User: How can a small helical binder grip a site where greasy and aromatic side chains lie among polar and charged ones? The target is a DUF4145 domain-containing protein from a Candidatus Pacearchaeota archaeon, and the binder has 63 residues.

Target: MEDIIQEKISADHLLYVSLKYTKTGDVIINLILRWKSIINRCFDALLADAKKRKKIKEIPTIPKHRIEILKEMFKDNENVTKVIEVYEFFNKIQGLDKNVEHEYRKNLTLNVFYNGQWIAINMDKLKEYNALLESFISFVKQSF

Starting binder: DEVEELKDAIVNGKGDVGEAFKRLNRLIQKAFEEGDKEGNQKAMSALMKAAKAVDAREKRKQQ

Co-folded model of the target and the binder:
Amino acid sequence: MEDIIQEKISADHLLYVSLKYTKTGDVIINLILRWKSIINRCFDALLADAKKRKKIKEIPTIPKHRIEILKEMFKDNENVTKVIEVYEFFNKIQGLDKNVEHEYRKNLTLNVFYNGQWIAINMDKLKEYNALLESFISFVKQSF
Amino acid sequence: DEVEELKDAIVNGKGDVGEAFKRLNRLIQKAFEEGDKEGNQKAMSALMKAAKAVDAREKRKQQ
């Protein structure tokens, strides 16, 4: 749990400080990759707890199987389901077609082509992702 | 040490401050990718100090 909190502090520095002084698509990607790592650590914690409580026999090593188990375990939890969807997007983002608008300006936008649609990642979208992540971390903390 | 040099350049307003921030962010990302927790903490601390100095400088210009 302490590692998750420390990584969140680092991500907050990117969101609130780096993007203030370095408004680039690269910093947006760096932030998303840190969020992906944080979410994955949270998934590890949830899977470890599930094995300890004998809700699963073993933790899968294949990433697709890990996600399938998490989807089934938390199918009735809308917040966790949304996080899993966001994680799947973050996990693919580096390989997707992208363009950047308004670099070095307050309306900086990273456009990403995902599942047949252009997704606009601006500051408002990043704050939306951050709020979702904070809610998810709180859920994970309460589970132990 | 490149992190400290970049922080000092930004704090003192020397050279291309924007480029120094970009380079600092690259070093932050490199530490993350390498799993270098000490390097990450050092580079993040430098970022925060640099940002504080720039903010103070901009605040003085508005007075």
């Amino acid at each position: 749990m302490e590692d998750i909190i420390q990584e969140k502090i680092s991500a907050d520095h990117l969101l609130y400080v780096s993007l203030k002084y370095t408004k680039t698509g690269d910093v947006i990607i760096n932030l998303i990759l840190r969020w992906k790592s944080i979410i994955n650590r949270c998934f590890d914690a949830l899977l470890a707890d599930a094995k300890k409580r004998k809700k699963i026999k073993e933790i899968p090593t294949i990433p697709k199987h890990r996600i399938e188990i998490l989807k089934e375990m938390f199918k009735d939890n809308e917040n966790v389901t949304k996080v899993i969807e966001v994680y799947e997007f973050f996990n693919k983002i580096q390989g997707l077609d992208k363009n950047v608008e308004h670099e070095y300006r307050k309306n900086l936008t990273l456009n990403v082509f995902y599942n047949g649609q252009w997704i606009a990642i601006n500051m408002d979208k990043l704050k939306e992702y951050n709020a979702l992540l904070e809610s998810f971390i709180s859920f994970v903390k309460q589970s132990f | 040490d490149e992190v400290e040099e970049l922080k000092d350049a930004i704090v003192n307003g020397k050279g291309d401050v924007g480029e120094a921030f970009k380079r600092l962010n690259r070093l932050i990302q490199k530490a993350f990718e390498e799993g270098d927790k000490e390097g990450n903490q050092k580079a993040m601390s430098a970022l925060m100090k640099a940002a504080k100095a720039v903010d103070a400088r901009e605040k003085r210009k508005q007075q």

Expert: It has to cover the greasy surface while leaving polar groups a partner or access to water. The starting design approaches this mostly helical site with its second and third helices. All structures and binding outcomes here are computed, not measured.

User: Tell me whether the G39L+V54A mutant gains or loses affinity.

Expert: It gains predicted affinity and becomes the parent. Both mutations lie in the binder's third helix. Position 39 has no lasting target contact as glycine or leucine, and Ala54 rests against target Tyr21 as valine did. The contacts don't explain the gain. Both new residues favor helices, which may help, but their effects can't be separated.

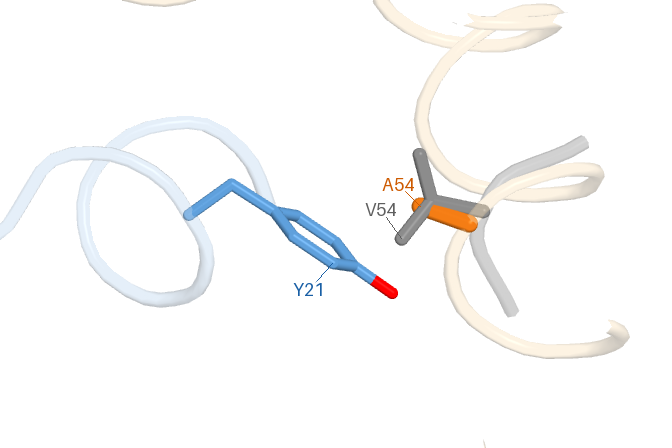
V54A beside target Tyr21, with the old side chain gray, the new one orange and target residues blue. The close-ups each come from a single predicted structure, whose polar contacts are dashed; the text counts only contacts that most of the models share.

User: What's F32D likely to do to binding?

Expert: Likely diminish it greatly. Phe32, in the binder's second helix, lies against target Leu33, Arg34 and Ser37. With aspartate, no reliable complex is predicted. A short, charged side chain presumably can't replace the ring's broad nonpolar surface, even near an arginine.

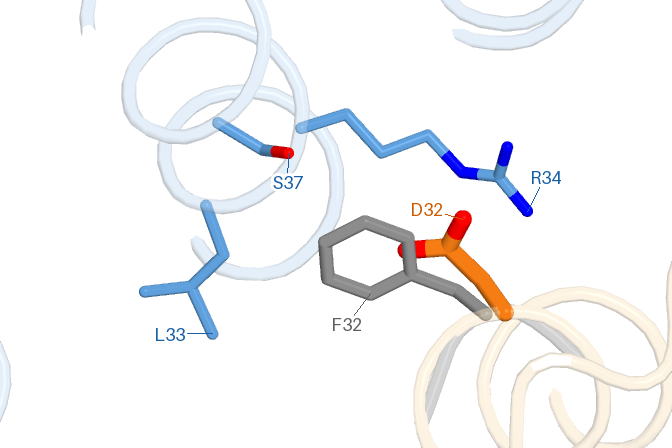
F32D overlaid on the parent's pose, with target Leu33, Arg34 and Ser37.

User: Any binding penalty from Q29Y?

Expert: None predicted, and no bonus either, so the parent stays. Gln29, in the second helix, touches target Asn30. Tyrosine also reaches target Leu33, but the extra contact brings no evident benefit.

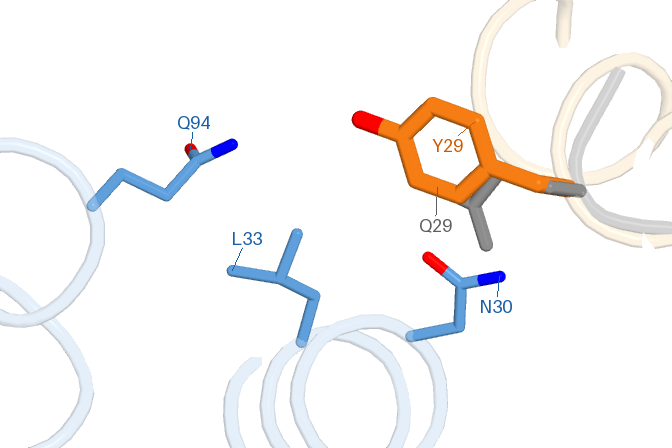
Q29Y with target Asn30, Leu33 and Gln94.

User: Does L47K gain or lose affinity?

Expert: It loses a great deal of predicted affinity. Leu47, in the third helix, sits against target Val17. The mutant docks differently, with lysine forming a salt bridge to target Glu101 and a hydrogen bond to target Asn111. The original greasy contact probably can't accommodate a charge.

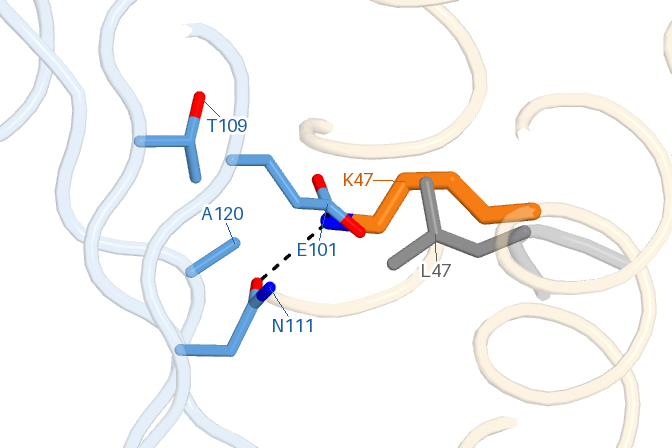
L47K with the parent overlaid on the new pose, near target Glu101, Thr109, Asn111 and Ala120.

User: What's I28E likely to do?

Expert: Likely weaken binding sharply. Ile28, in the second helix, hydrogen-bonds through its backbone to target Arg34. Glutamate instead makes a salt bridge with Arg34 and a hydrogen bond to target Asn30. However, binder Phe32 loses target Leu33 and Ser37, and binder Asn40 loses its bond to target Ser10. The new polar pairs seem to come at the expense of the surrounding fit.

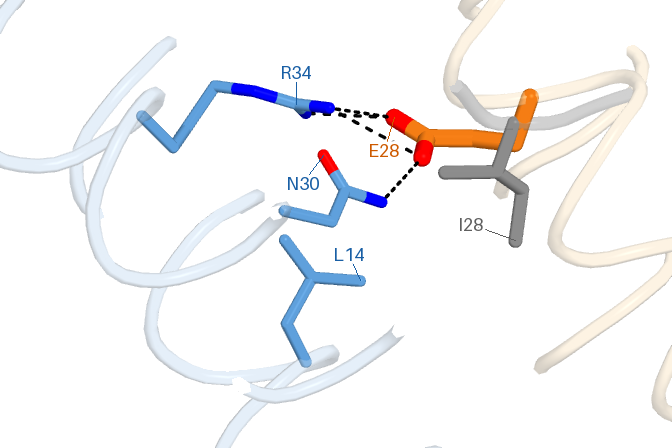
I28E with target Leu14, Asn30 and Arg34.

User: Any penalty from Q29M+F32H?

Expert: Yes, a large predicted one. No dependable pose remains to replace the parent's contacts with target Asn30, Leu33, Arg34 and Ser37. Since binder position 29 tolerates tyrosine, the smaller, more polar ring at 32 is the likelier cause, though neither mutation is isolated.

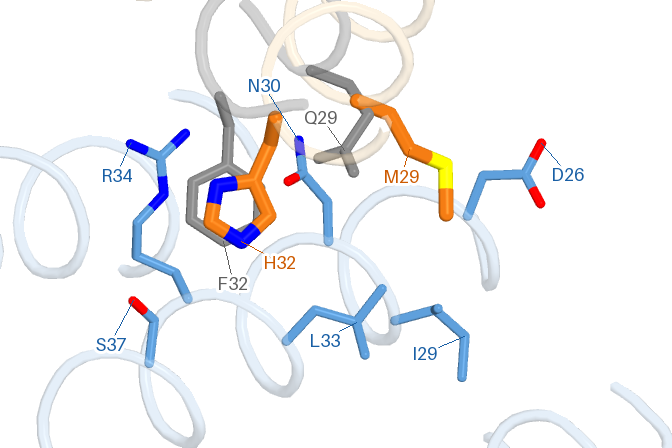
Q29M+F32H with target Asp26, Ile29, Asn30, Leu33, Arg34 and Ser37.

User: Tell me whether Q29A gains or loses affinity.

Expert: It gains in the prediction and becomes the parent. Alanine only grazes target Asn30, which glutamine rested against. Together with the tyrosine result, this suggests that contact here matters little. Alanine's preference for helices may supply the benefit.

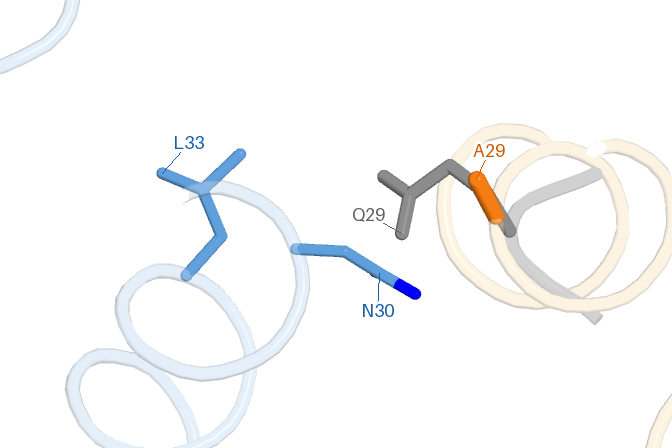
Q29A with target Asn30 and Leu33.

User: What's N40Y likely to do to binding?

Expert: Likely diminish it severely. Asn40, in the binder's third helix, hydrogen-bonds to target Ser10 and Arg34. The mutant has no convincing docked arrangement. A bulky ring probably can't fit where the compact amide links those two residues.

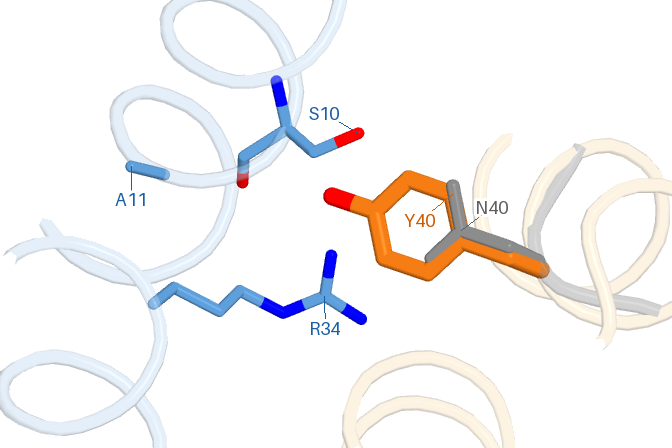
N40Y overlaid on the parent's pose, with target Ser10, Ala11 and Arg34.

User: Is there a binding cost to F32P+M48K?

Expert: Yes, a heavy predicted cost, with the placement left uncertain. Proline removes the binder's Phe32 ring and may distort its helix. Lysine brings charge to the third helix where Met48 covers target His13 and Val17. Either could be responsible.

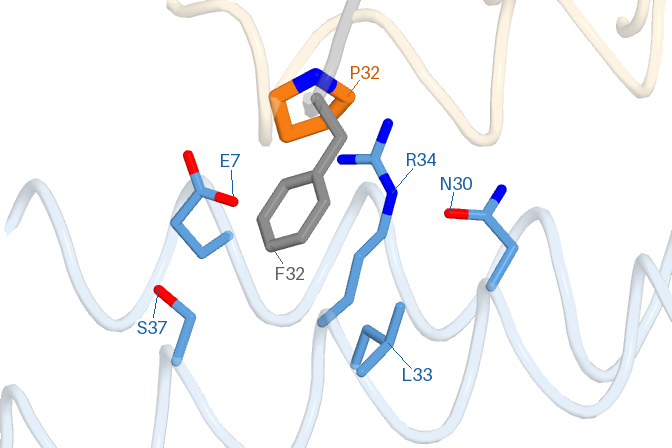
F32P overlaid on the parent's pose, with target Glu7, Asn30, Leu33, Arg34 and Ser37.

User: Does F21I+M44W gain or lose affinity?

Expert: It loses heavily in the prediction, and no trustworthy complex emerges. In the parent, second-helix Phe21 meets target Tyr21, while third-helix Met44 fits against target Ser10, His13 and Leu14. Isoleucine gives up an aromatic pairing, and rigid tryptophan may crowd a space suited to flexible methionine. Their shares of the loss are unknown.

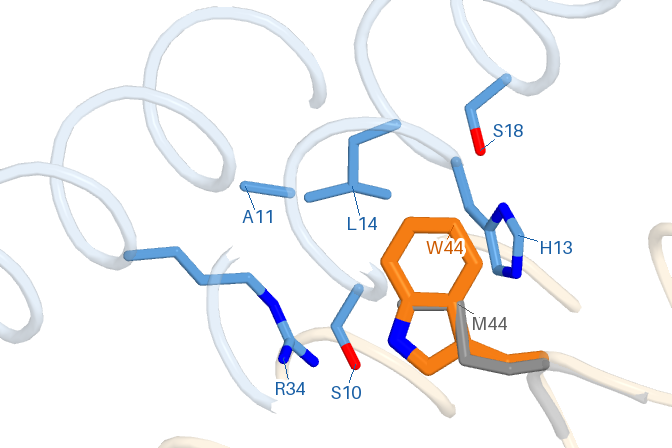
M44W overlaid on the parent's pose, with target Ser10, Ala11, His13, Leu14, Ser18 and Arg34.

User: What's A29S+L47S likely to do?

Expert: Likely reduce binding greatly, with no well-defined pose. Binder Ala29 hardly reaches target Asn30, whereas binder Leu47 covers target Val17. Losing that greasy cover is the more plausible cause, consistent with L47K, although serines may also weaken both helices.

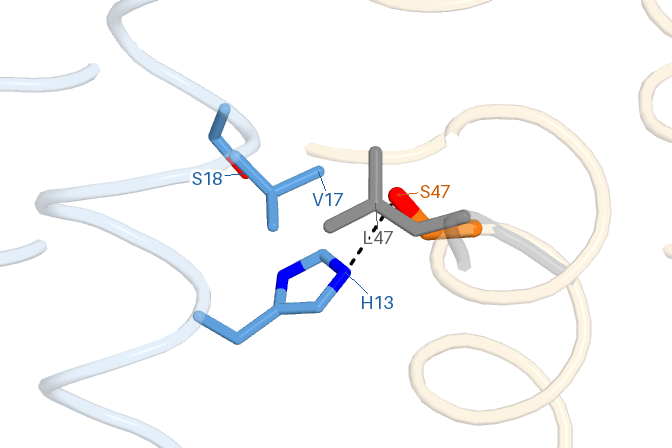
L47S with target His13, Val17 and Ser18.

User: Any penalty from F32N+N40F?

Expert: Yes, a severe one is predicted, and the docking becomes unreliable. The swap removes both the ring against target Leu33 and the amide bonded to target Ser10 and Arg34. Each binder position apparently needs its own chemistry, as the single mutations also suggest.

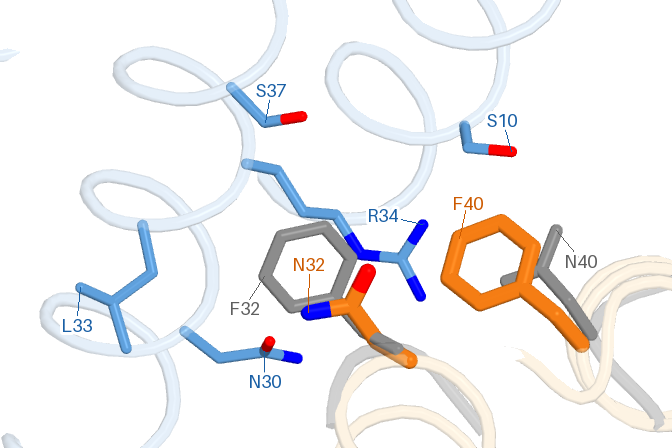
F32N+N40F overlaid on the parent's pose, with target Ser10, Asn30, Leu33, Arg34 and Ser37.

User: Tell me whether N25H+M44Q gains or loses affinity.

Expert: It loses much of its predicted affinity, leaving no credible pose. Asn25, in the binder's second helix, hydrogen-bonds to target Ser18 and Thr22 and touches Val27. Histidine may not match that geometry, while glutamine at 44 puts a polar amide by target Leu14. Either or both could hurt.

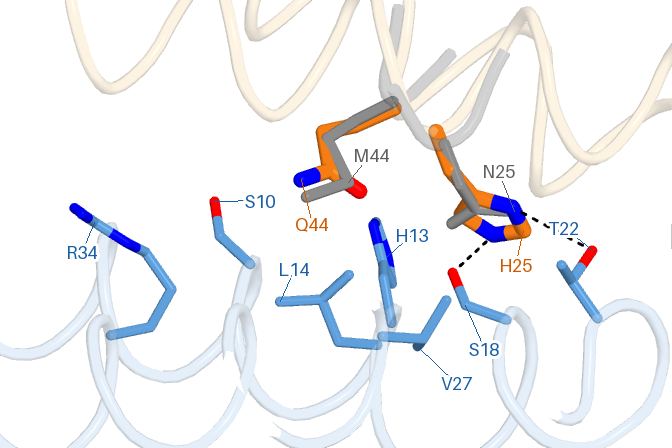
N25H+M44Q with target Ser10, His13, Leu14, Ser18, Thr22, Val27 and Arg34.

User: What's F21W+K22I likely to do to binding?

Expert: Likely enhance it, and this mutant becomes the parent. In the second helix, tryptophan keeps the contact with target Tyr21. Lys22 touched target Thr22 and hydrogen-bonded to Tyr104, both in loops, whereas isoleucine lies against Tyr104. Binder Asn25 also gains packing against target Thr22, and binder Leu47 against target His13. Fuller nonpolar coverage of the tyrosines may explain the gain, but the credit belongs to the pair.

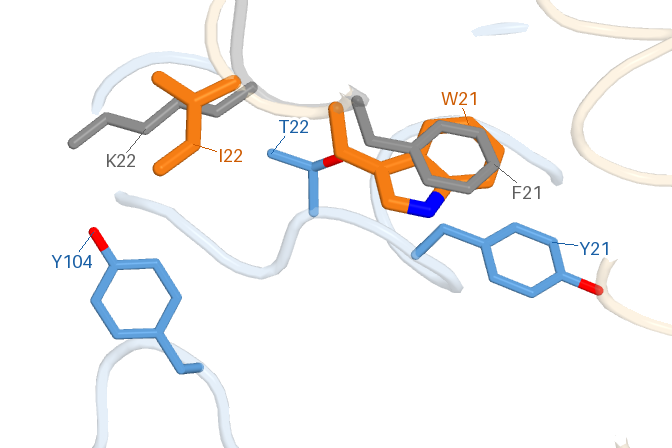
F21W+K22I with target Tyr21, Thr22 and Tyr104.

User: Any binding penalty from I28E+M44Y?

Expert: Yes, a large predicted penalty. Binder Glu28 again pairs with target Arg34, and binder Tyr44 keeps target Ser10 and His13 but misses Leu14. New contacts appear, including a salt bridge from binder Arg26 to target Asp26. Yet binder Phe32 loses target Leu33, and binder Asn40 loses target Arg34. I28E is damaging alone, so tyrosine's part is unclear.

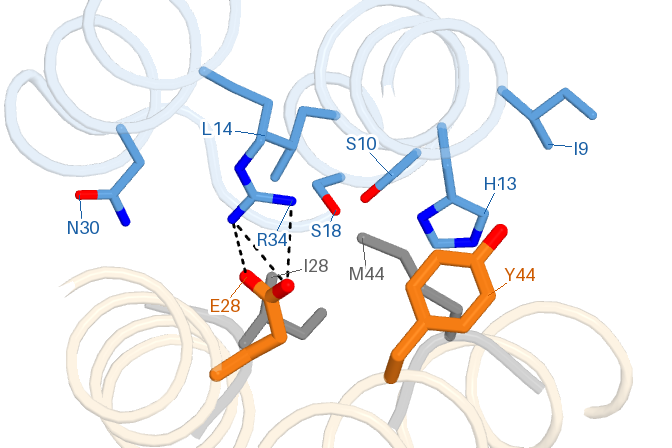
I28E+M44Y with target Ile9, Ser10, His13, Leu14, Ser18, Asn30 and Arg34.

User: Does I28R+F32Y gain or lose affinity?

Expert: It loses greatly in the prediction, with no secure placement. Arginine brings positive charge near target Arg34, where Ile28 made its backbone bond, and tyrosine adds a hydroxyl to the ring by target Leu33. Repulsion or crowding is plausible, but neither is established.

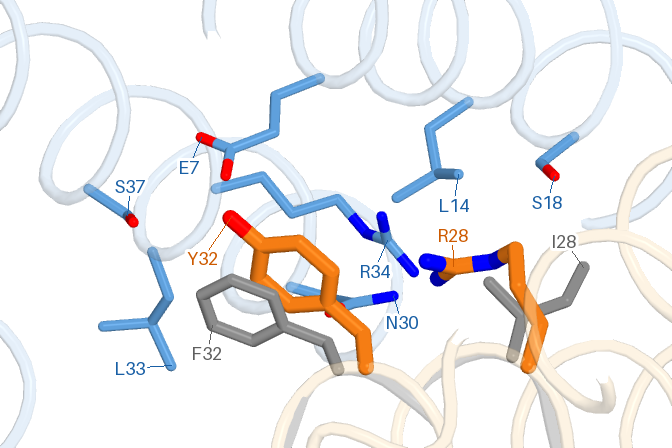
I28R+F32Y overlaid on the parent's pose, with target Glu7, Leu14, Ser18, Asn30, Leu33, Arg34 and Ser37.

User: What's I28Y likely to do?

Expert: Likely diminish binding, though less drastically than glutamate. Tyrosine keeps the backbone bond to target Arg34, adds packing against target Ser10, Leu14 and Arg34, and hydrogen-bonds to Ser10's backbone. But binder Met44 shifts from target Leu14 toward Ile9, and binder Leu47 loses target Val17. The ring seems to displace more useful contacts than it adds.

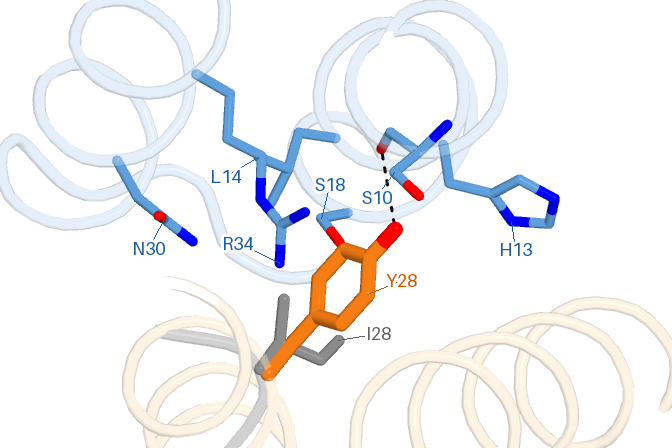
I28Y with target Ser10, His13, Leu14, Ser18, Asn30 and Arg34.

User: Which design comes out best?

Expert: The one carrying F21W+K22I+Q29A+G39L+V54A. It is predicted to bind far better than the start, with a confidently modelled interface.

Final binder: DEVEELKDAIVNGKGDVGEAWIRLNRLIAKAFEEGDKELNQKAMSALMKAAKAADAREKRKQQ

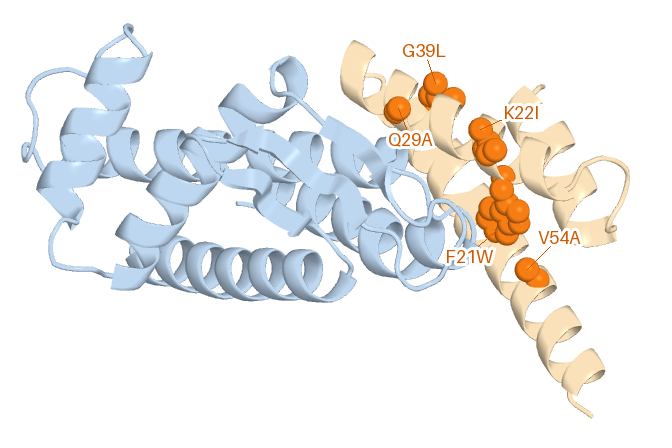
The final complex, with the target pale blue, the binder pale orange and side chains differing from the start as orange spheres.

User: What does this target want from a binder?

Expert: The predictions favor nonpolar coverage around a few compact polar links. On the binder, keep Phe32 against target Leu33, Arg34 and Ser37, and aliphatic Ile28 beside it. Keep greasy Met44, Leu47 and Met48 along target His13, Leu14 and Val17, and pair Trp21 and Ile22 with target Tyr21 and Tyr104. Binder Asn40 links target Ser10 and Arg34, and binder Asn25 links target Ser18 and Thr22. The evidence at binder positions 21, 22, 25, 44 and 48 comes only from paired mutations, and the salt bridge from binder Asp55 to target Lys20 is untested.

Alanine suffices at binder positions 29 and 54. The predictions disfavor charge at 28, 32 or 47, bulky rings at 28 or 40, and new contacts that pull the existing packing apart.